Our target is a bacterial DUF5615 domain-containing protein, with this sequence: MRLKVDENLPEEVAELLRQAGHDASTVLEQGLGGRADPDIARVCATEGRALLTLDVDFANVRRYSPSDYQGLIVMRLARQDKPHVLGVVRRLIALLEREPVERRLWIVEEERVRVRE

We start from this 71-residue minibinder: QKKNKKDRKYKLILMQAWQLKDKNGNDVEVHYFNHFKYNEDEEVDEEEVEKKMKKEMKKMKKKIEKELKKQ

A model of the two together, with the target as the first chain:
């Protein structure tokens, strides 16, 4: 699937997604670092990409209606060190093969995902 | 069943990665997912649901281990 990886995630996240066959683009590679959350969301919608982020503000469905996006994947983790994040991303990638993300909000924790349709 | 644009559905997915052995002793990694769906207006005790889901996953893990050793 097509994804945008937010700047708050390790760049290796995009590498893992690409190795699993996804079309991953990063905020930083696109020169969008430091942009406001609504601008990042708009870019994702315009490009037809699901957003993968650590920023819980994107989980506010009153601001970001899931129906307007190709997917909003918000990781809400107890720890944000790189090995921990990458470990959770590997499990998330396996789930992406089985579960629709289009027009949904995914709140991803270490051992569970809450999906809002 | 009635749907409208204001009906919101939730899904809880538990995900586990299991490090198992086949009949030859080789490592096999199994990713397993268990799902529970509910509507936004339902009162759901997520901790109790998770306990039940984890109990089901434990049973499935044992079943898969047995199948891996039958080869």
């Amino acid at each position: 699937m097509r994804l945008k990886v937010d700047e708050n995630l390790p760049e290796e996240v995009a590498e893992l997604l690409r190795q699993a066959g996804h079309d991953a683009s990063t905020v930083l590679e696109q020169g969008l670092g430091g942009r406001a959350d609504p601008d990042i969301a708009r870019v994702c919608a315009t490009e037809g990409r699901a957003l993968l982020t650590l920023d819980v503000d994107f989980a506010n469905v009153r601001r970001y209606s899931p129906s307007d996006y190709q997917g909003l994947i918000v990781m809400r983790l107890a720890r944000q060190d790189k090995p921990h994040v990458l470990g959770v991303v590997r499990r998330l990638i396996a789930l992406l093969e089985r579960e629709p993300v289009e027009r949904r909000l995914w709140i991803v924790e270490e051992e569970r995902v809450r999906v809002r349709e | 069943q009635k749907k409208n644009k204001k009906d919101r559905k939730y899904k809880l997915i538990l995900m586990q990665a299991w490090q198992l052995k086949d009949k030859n002793g080789n490592d096999v990694e199994v990713h397993y997912f268990n799902h529970f769906k509910y509507n936004e207006d339902e009162e759901v005790d997520e901790e109790e649901v998770e306990k039940k889901m984890k109990k089901e996953m434990k049973k499935m893990k044992k079943k898969i281990e047995k199948e891996l050793k039958k080869q």

Every structure and every change in binding here comes from a computer prediction, and none is measured.

The first mutant is H31T, in the binder's second strand, where the histidine rests against the target's R91 and A94. Predicted binding is essentially unchanged. The threonine makes no lasting contact with the target, which suggests that the histidine's contacts contribute little here. The starting design remains our best so far, the incumbent.

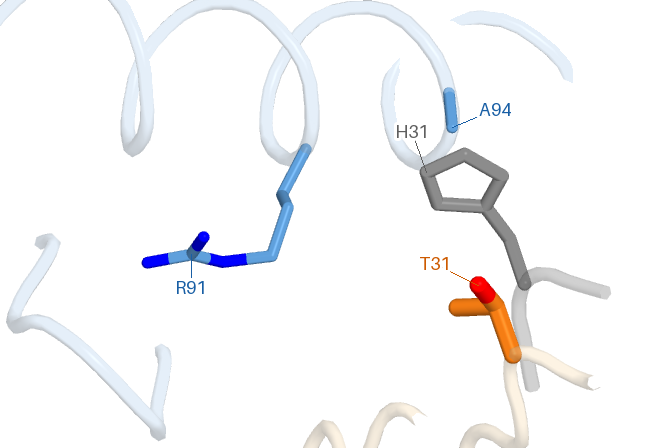
H31T beside the target's R91 and A94, with the old side chain in gray, the new one in orange and target residues in blue. Dashes in these pictures mark polar contacts in a single prediction; some don't hold up in repeat predictions, and the text doesn't count them.

Next is Y10K, in the binder's first strand. The tyrosine lies against the target's R116 and forms a hydrogen bond with it. This substitution is predicted to improve binding. The lysine only grazes the target's V115 and R116, while farther along the binder, A17 comes to rest on the target's R91. A positive charge near an arginine offers no obvious advantage, so the local contacts don't explain the gain. Y10K is carried forward.

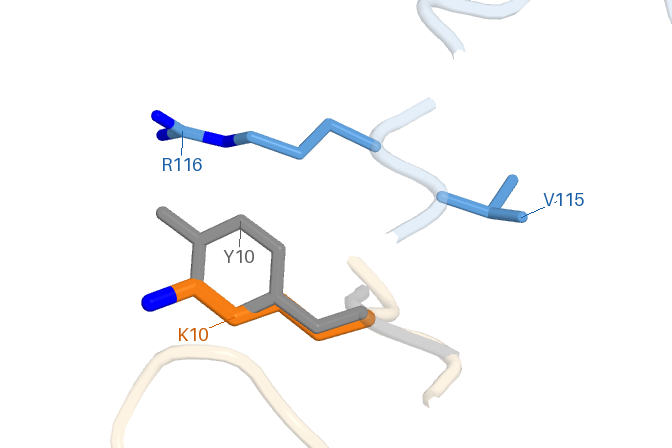
Y10K with the target's V115 and R116.

Now take K69L and K70Q together, at the far end of the binder's helix, where neither lysine has a stable contact with the target. The predicted effect is neutral. The new residues make no contact either, and are probably too remote to matter. We keep the incumbent.

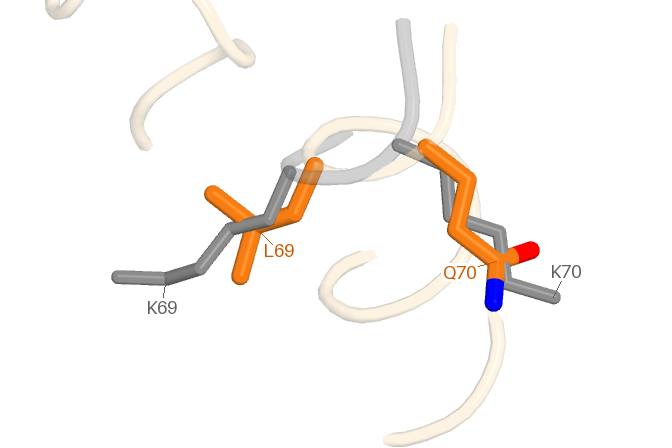
K69L and K70Q, with no target residue near enough to show.

The next mutant pairs N34D with H35Y in the second strand. The binder's N34 stays clear of the target, while H35 touches the target's E99 and hydrogen-bonds to it. The predicted effect is positive. The aspartate also stays clear, and the tyrosine lies against E99 without the hydrogen bond. Elsewhere, the binder's K3 and E46 gain salt bridges to the target's E117 and R116, respectively, and its Q16 meets the target's E111. The larger ring may seat the binder better, but we can't separate the two substitutions. Both join the incumbent.

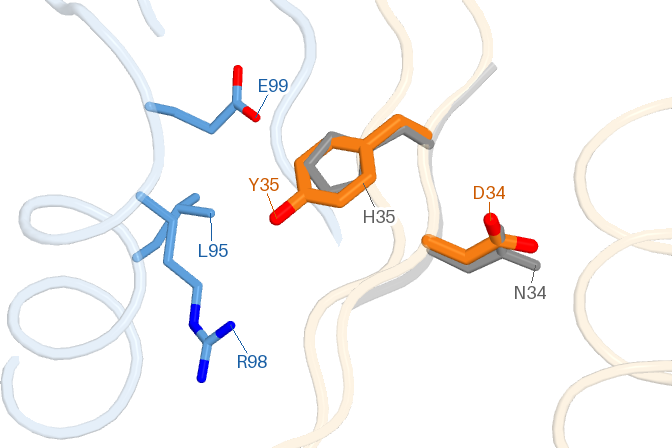
H35Y and N34D, shown with the target's L95, R98 and E99.

With Q16F we return to the first strand, to the glutamine that now touches the target's E111. The substitution is predicted to impair binding. Phenylalanine touches the same residue, but a nonpolar ring is plausibly a poorer neighbor for a carboxylate than a polar amide is. The glutamine stays.

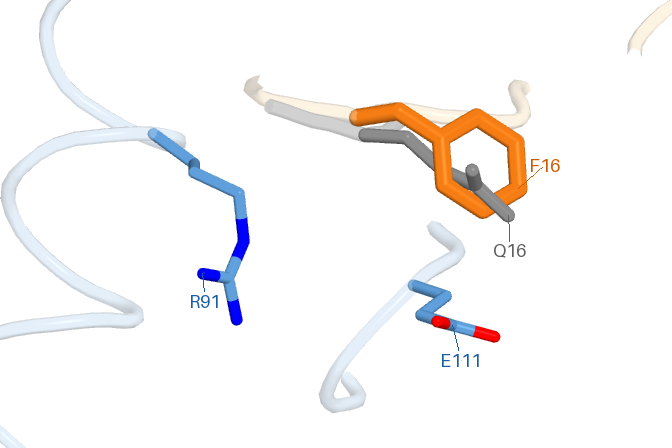
Q16F near the target's R91 and E111.

Consider L12F with F33L, one in each strand. The binder's L12 leans on the target's R112, and its F33 covers A94, L95 and R98 on the target's helix. The predicted effect is strongly negative. The new phenylalanine reaches both R112 and R114 of the target, but the new leucine holds on to L95 alone. The binder's neighboring H31 and Y35 also lose contacts. Poorer coverage of the helix is a likely cause, though the added bulk at position 12 could contribute. Neither substitution is kept.

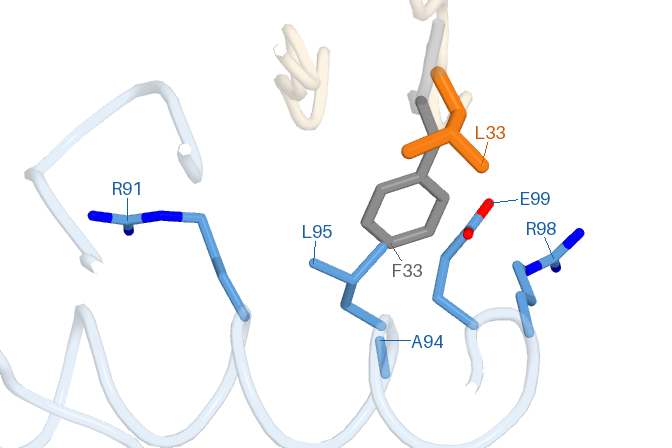
F33L facing the target's R91, A94, L95, R98 and E99.

Then comes K10Y with M15G. The lysine sits against the target's R116, despite their like charges. The methionine nestles among the target's R91, E111 and V113, with a backbone hydrogen bond to E111. This pair is predicted to impair binding severely. The tyrosine still contacts R116, but the glycine hardly reaches E111, and the backbone bond is gone. Glycine removes a hydrophobic side chain and tends to loosen a strand, which may explain much of the loss, although this mutant also undoes the favorable Y10K. The incumbent stands.

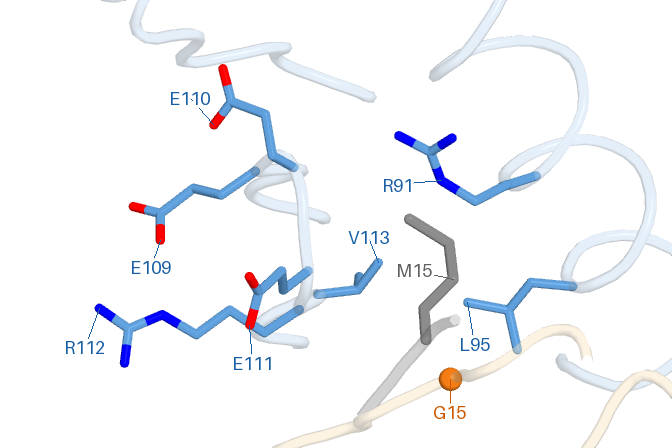
M15G amid target residues including R91, L95, E111 and V113.

What about K10Q, which replaces that same lysine beside the target's R116? The predicted effect is large and negative. The glutamine merely brushes the target's V115 and R116, and the binder's E46 loses its salt bridge to R116. Removing a repulsion might have been expected to help, and the contacts give no clear reason for so large a drop. We stay with lysine.

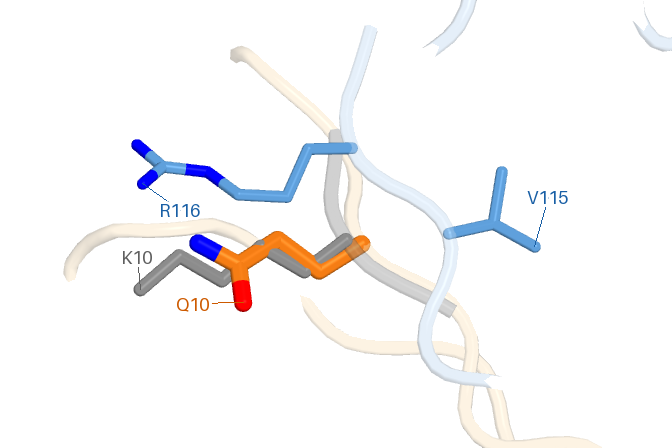
K10Q alongside the target's V115 and R116.

Now we combine I13Y and Q16R. The isoleucine fits against the target's L95, E99 and V115, and its backbone hydrogen-bonds to that of V113. The glutamine touches the target's E111. Together, the substitutions are predicted to impair binding greatly. Yet the tyrosine adds a hydrogen bond to E99, and the arginine adds a salt bridge and a hydrogen bond to E111. Meanwhile the binder's L12 and Y35 lose their packing. The new contacts may come at the expense of the surrounding fit, but this mutant alone can't tell us which substitution is responsible. Both are dropped.

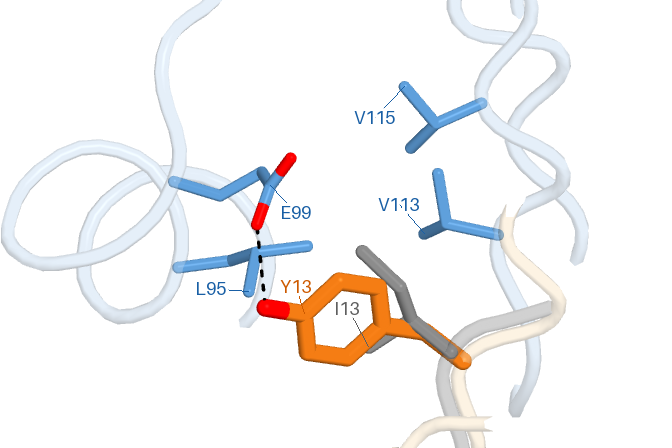
I13Y among the target's L95, E99, V113 and V115.

I13L changes only that isoleucine, the one resting on the target's L95, E99 and V115. The predicted effect is sharply negative. Leucine keeps these partners and the backbone bond, and also touches the target's V113. However, the binder's H31 and Y35 lose their hold on the target's A94 and E99, respectively. Since leucine and isoleucine are isomers, shape is the likely issue: isoleucine branches next to the backbone, which suits a strand and may let its neighbors settle onto the target. Isoleucine stays.

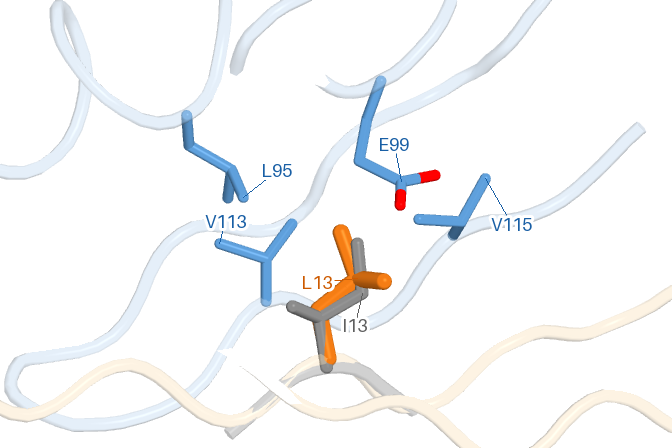
I13L with the target's L95, E99, V113 and V115.

Our next mutant carries I13R and M15D. Between them, the original residues contact the target's R91, L95, E99, E111, V113 and V115, and both make backbone hydrogen bonds to its strand. The pair is predicted to impair binding drastically. No reliable placement of the binder emerges, so there are no new contacts to describe. Presumably it is costly to bury charged groups against leucine and valines, though we can't divide that cost between the substitutions. The incumbent is unchanged.

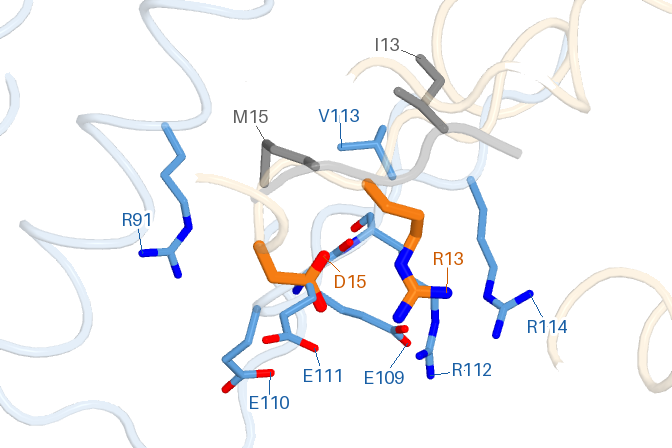
M15D and I13R, overlaid on the earlier design's pose, with the target's R91 and E109 through R114.

We turn to K37P with E50I. The lysine, in the second strand, has no persistent target contact. The glutamate, in the binder's helix, lies against the target's R112 and forms a salt bridge with it. This mutant is predicted to improve binding. The proline stays off the target, and the isoleucine keeps the packing against R112. The binder's E46 and E47 now both form salt bridges with that arginine, and E46 gives up its bridge to the target's R116. An arginine may be well served by a nonpolar neighbor for its stem and carboxylates for its tip, although the proline could also be helping. Both substitutions enter the incumbent.

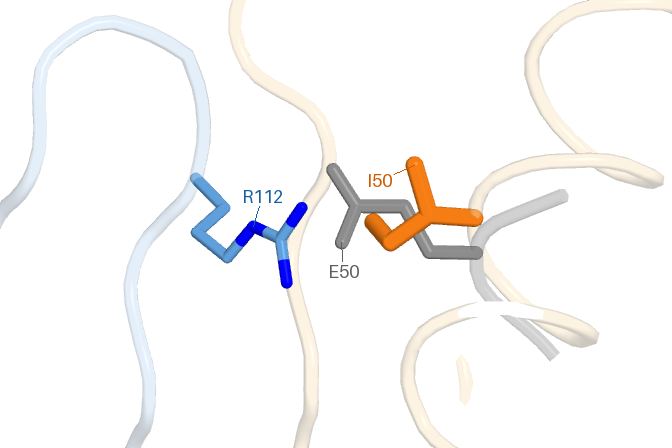
E50I next to the target's R112.

On this background we try I13G. Here the isoleucine touches the target's L95 and V115 and pairs its backbone with V113. The predicted effect is strongly negative. Glycine retains only the backbone bond, and the binder's L12 and M15 lose packing against the target's R112 and V113, respectively. Backbone pairing appears insufficient without a side chain to fill the hydrophobic patch and steady the strand. We keep the isoleucine.

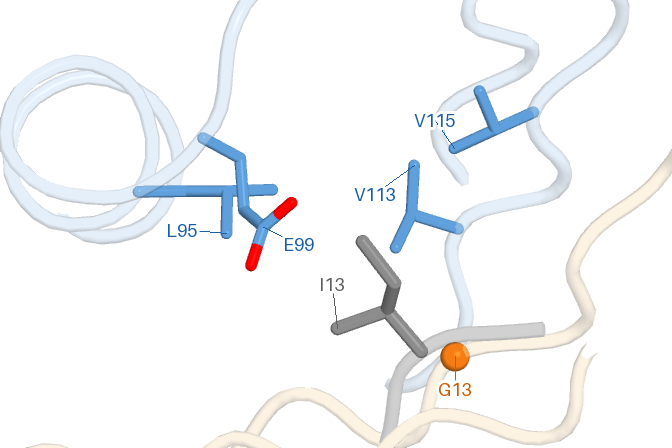
I13G opposite the target's L95, E99, V113 and V115.

Next, Y35K comes with E47A. The tyrosine rests on the target's E99, and the glutamate forms a salt bridge with the target's R112. These substitutions are predicted to impair binding substantially. The lysine trades the ring's packing for a salt bridge to E99, while the alanine loses touch with the target. The new charge pair apparently fails to make up for the lost ring, the lost bridge to R112, or both. Neither substitution goes forward.

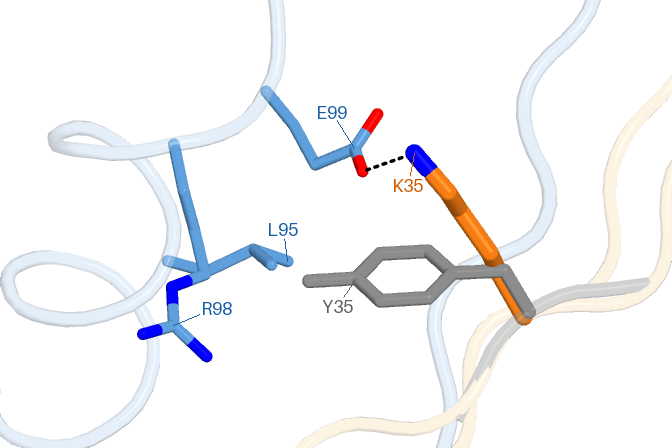
Y35K near the target's L95, R98 and E99.

Now look at K11N with M15D. The lysine forms a salt bridge with the target's E99, and meets its V115 through both packing and a backbone hydrogen bond. The methionine contacts the target's R91 and V113 and pairs its backbone with E111. The predicted effect is severely negative. The binder's position becomes too uncertain for us to read any contacts. Both mutants containing M15D behave this way, which casts suspicion on a short, charged side chain at this position, but each carries a second substitution. The incumbent holds.

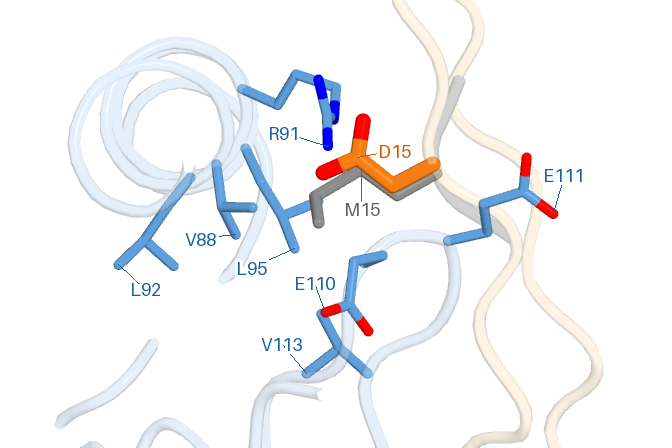
M15D, superimposed on the earlier design's pose, with target residues including V88, R91, L92, L95 and V113.

Here is I13Y by itself, replacing the isoleucine that sits on the target's L95 and V115. It is predicted to impair binding by a wide margin. The tyrosine keeps these contacts, extends its packing to the target's E99 and V113, and hydrogen-bonds to E99. Along the same binder strand, though, K9 and K11 lose packing and Q16 loses a hydrogen bond to the target's E111. So tyrosine is unfavorable even without Q16R, probably because its bulk disturbs the way the strand lies. It is not retained.

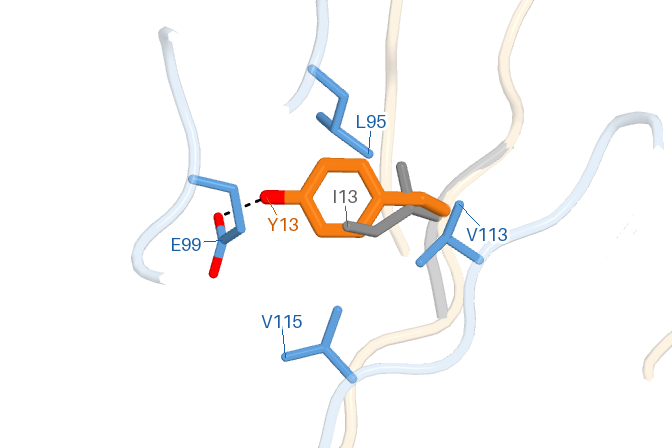
I13Y shown against the target's L95, E99, V113 and V115.

K10I revisits the lysine lying against the target's R116. Predicted binding stays about the same. The isoleucine contacts the target's R114 and R116, while the binder's K11, L12 and I13 each lose some packing, so gains and losses may cancel. Still, no simple rule of charge or polarity accounts for lysine and isoleucine faring better here than tyrosine and glutamine. The incumbent keeps its lysine.

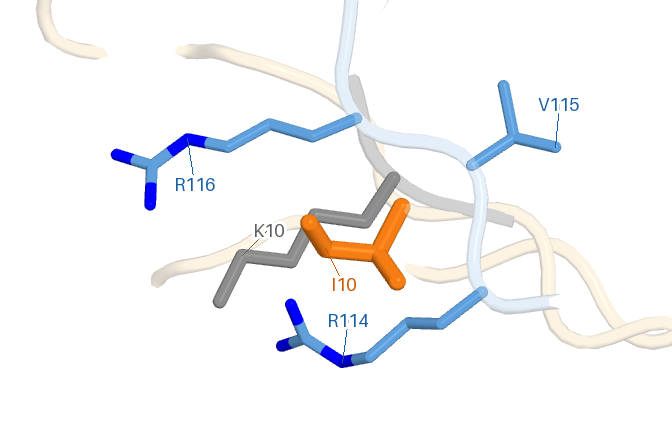
K10I with the target's R114, V115 and R116.

With M15F we replace the methionine that lies against the target's R91 and V113. The predicted effect is negative. Phenylalanine preserves those contacts and the backbone bond to the target's E111, and also presses against E110, E111 and R112. A rigid ring probably adapts to this space less well than a flexible methionine, even though it touches more of the target. The methionine stays.

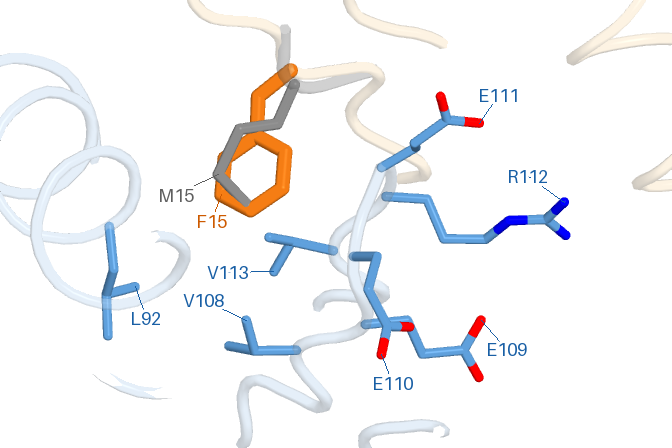
M15F surrounded by the target's L92 and V108 through V113.

The best design overall therefore carries Y10K, N34D, H35Y, K37P and E50I. It is predicted to bind far better than the starting design, and its interface is modelled with confidence.

Its sequence is: QKKNKKDRKKKLILMQAWQLKDKNGNDVEVHYFDYFPYNEDEEVDEEEVIKKMKKEMKKMKKKIEKELKKQ

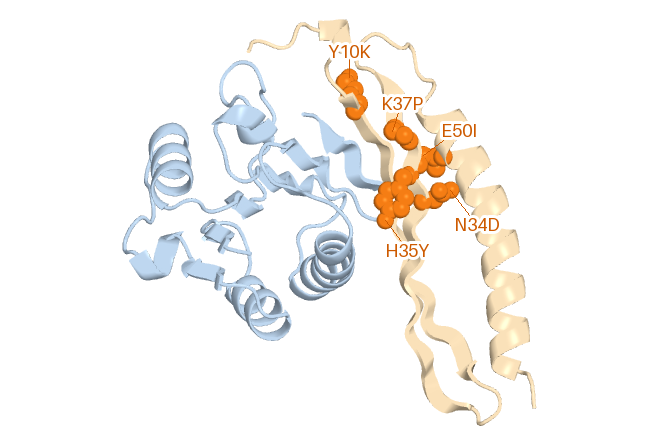
The whole final complex, with the target in pale blue, the binder in pale orange and the side chains that differ from the start as orange spheres.

So what does this target want from a binder? The predictions favor a strand that pairs with the target's backbone, with binder positions 9, 11, 13 and 15 hydrogen-bonded to the target's E117, V115, V113 and E111, respectively. On that binder strand, they favor isoleucine at 13 against the target's L95 and V115, flexible methionine at 15 against R91 and V113, and polar glutamine at 16 beside E111. The best design also keeps a lysine at 11 opposite the target's E99, and either lysine or isoleucine serves at 10.

Around this strand, the favored design lays aromatic rings at binder positions 33 and 35 over the target's A94, L95, R98 and E99. It meets the target's R112 with glutamates at 46 and 47 and an isoleucine at 50. These preferences are less certain, because they rest on paired substitutions, and position 46 is never varied.

The predictions argue against glycine, leucine or tyrosine at binder position 13, phenylalanine at 15 or 16, and glutamine or tyrosine at 10. With less certainty, they also argue against charges at 13 or 15 and glycine at 15. Above all, they favor side chains whose shape preserves the fit of their neighbors, since a residue can add contacts of its own and still weaken predicted binding.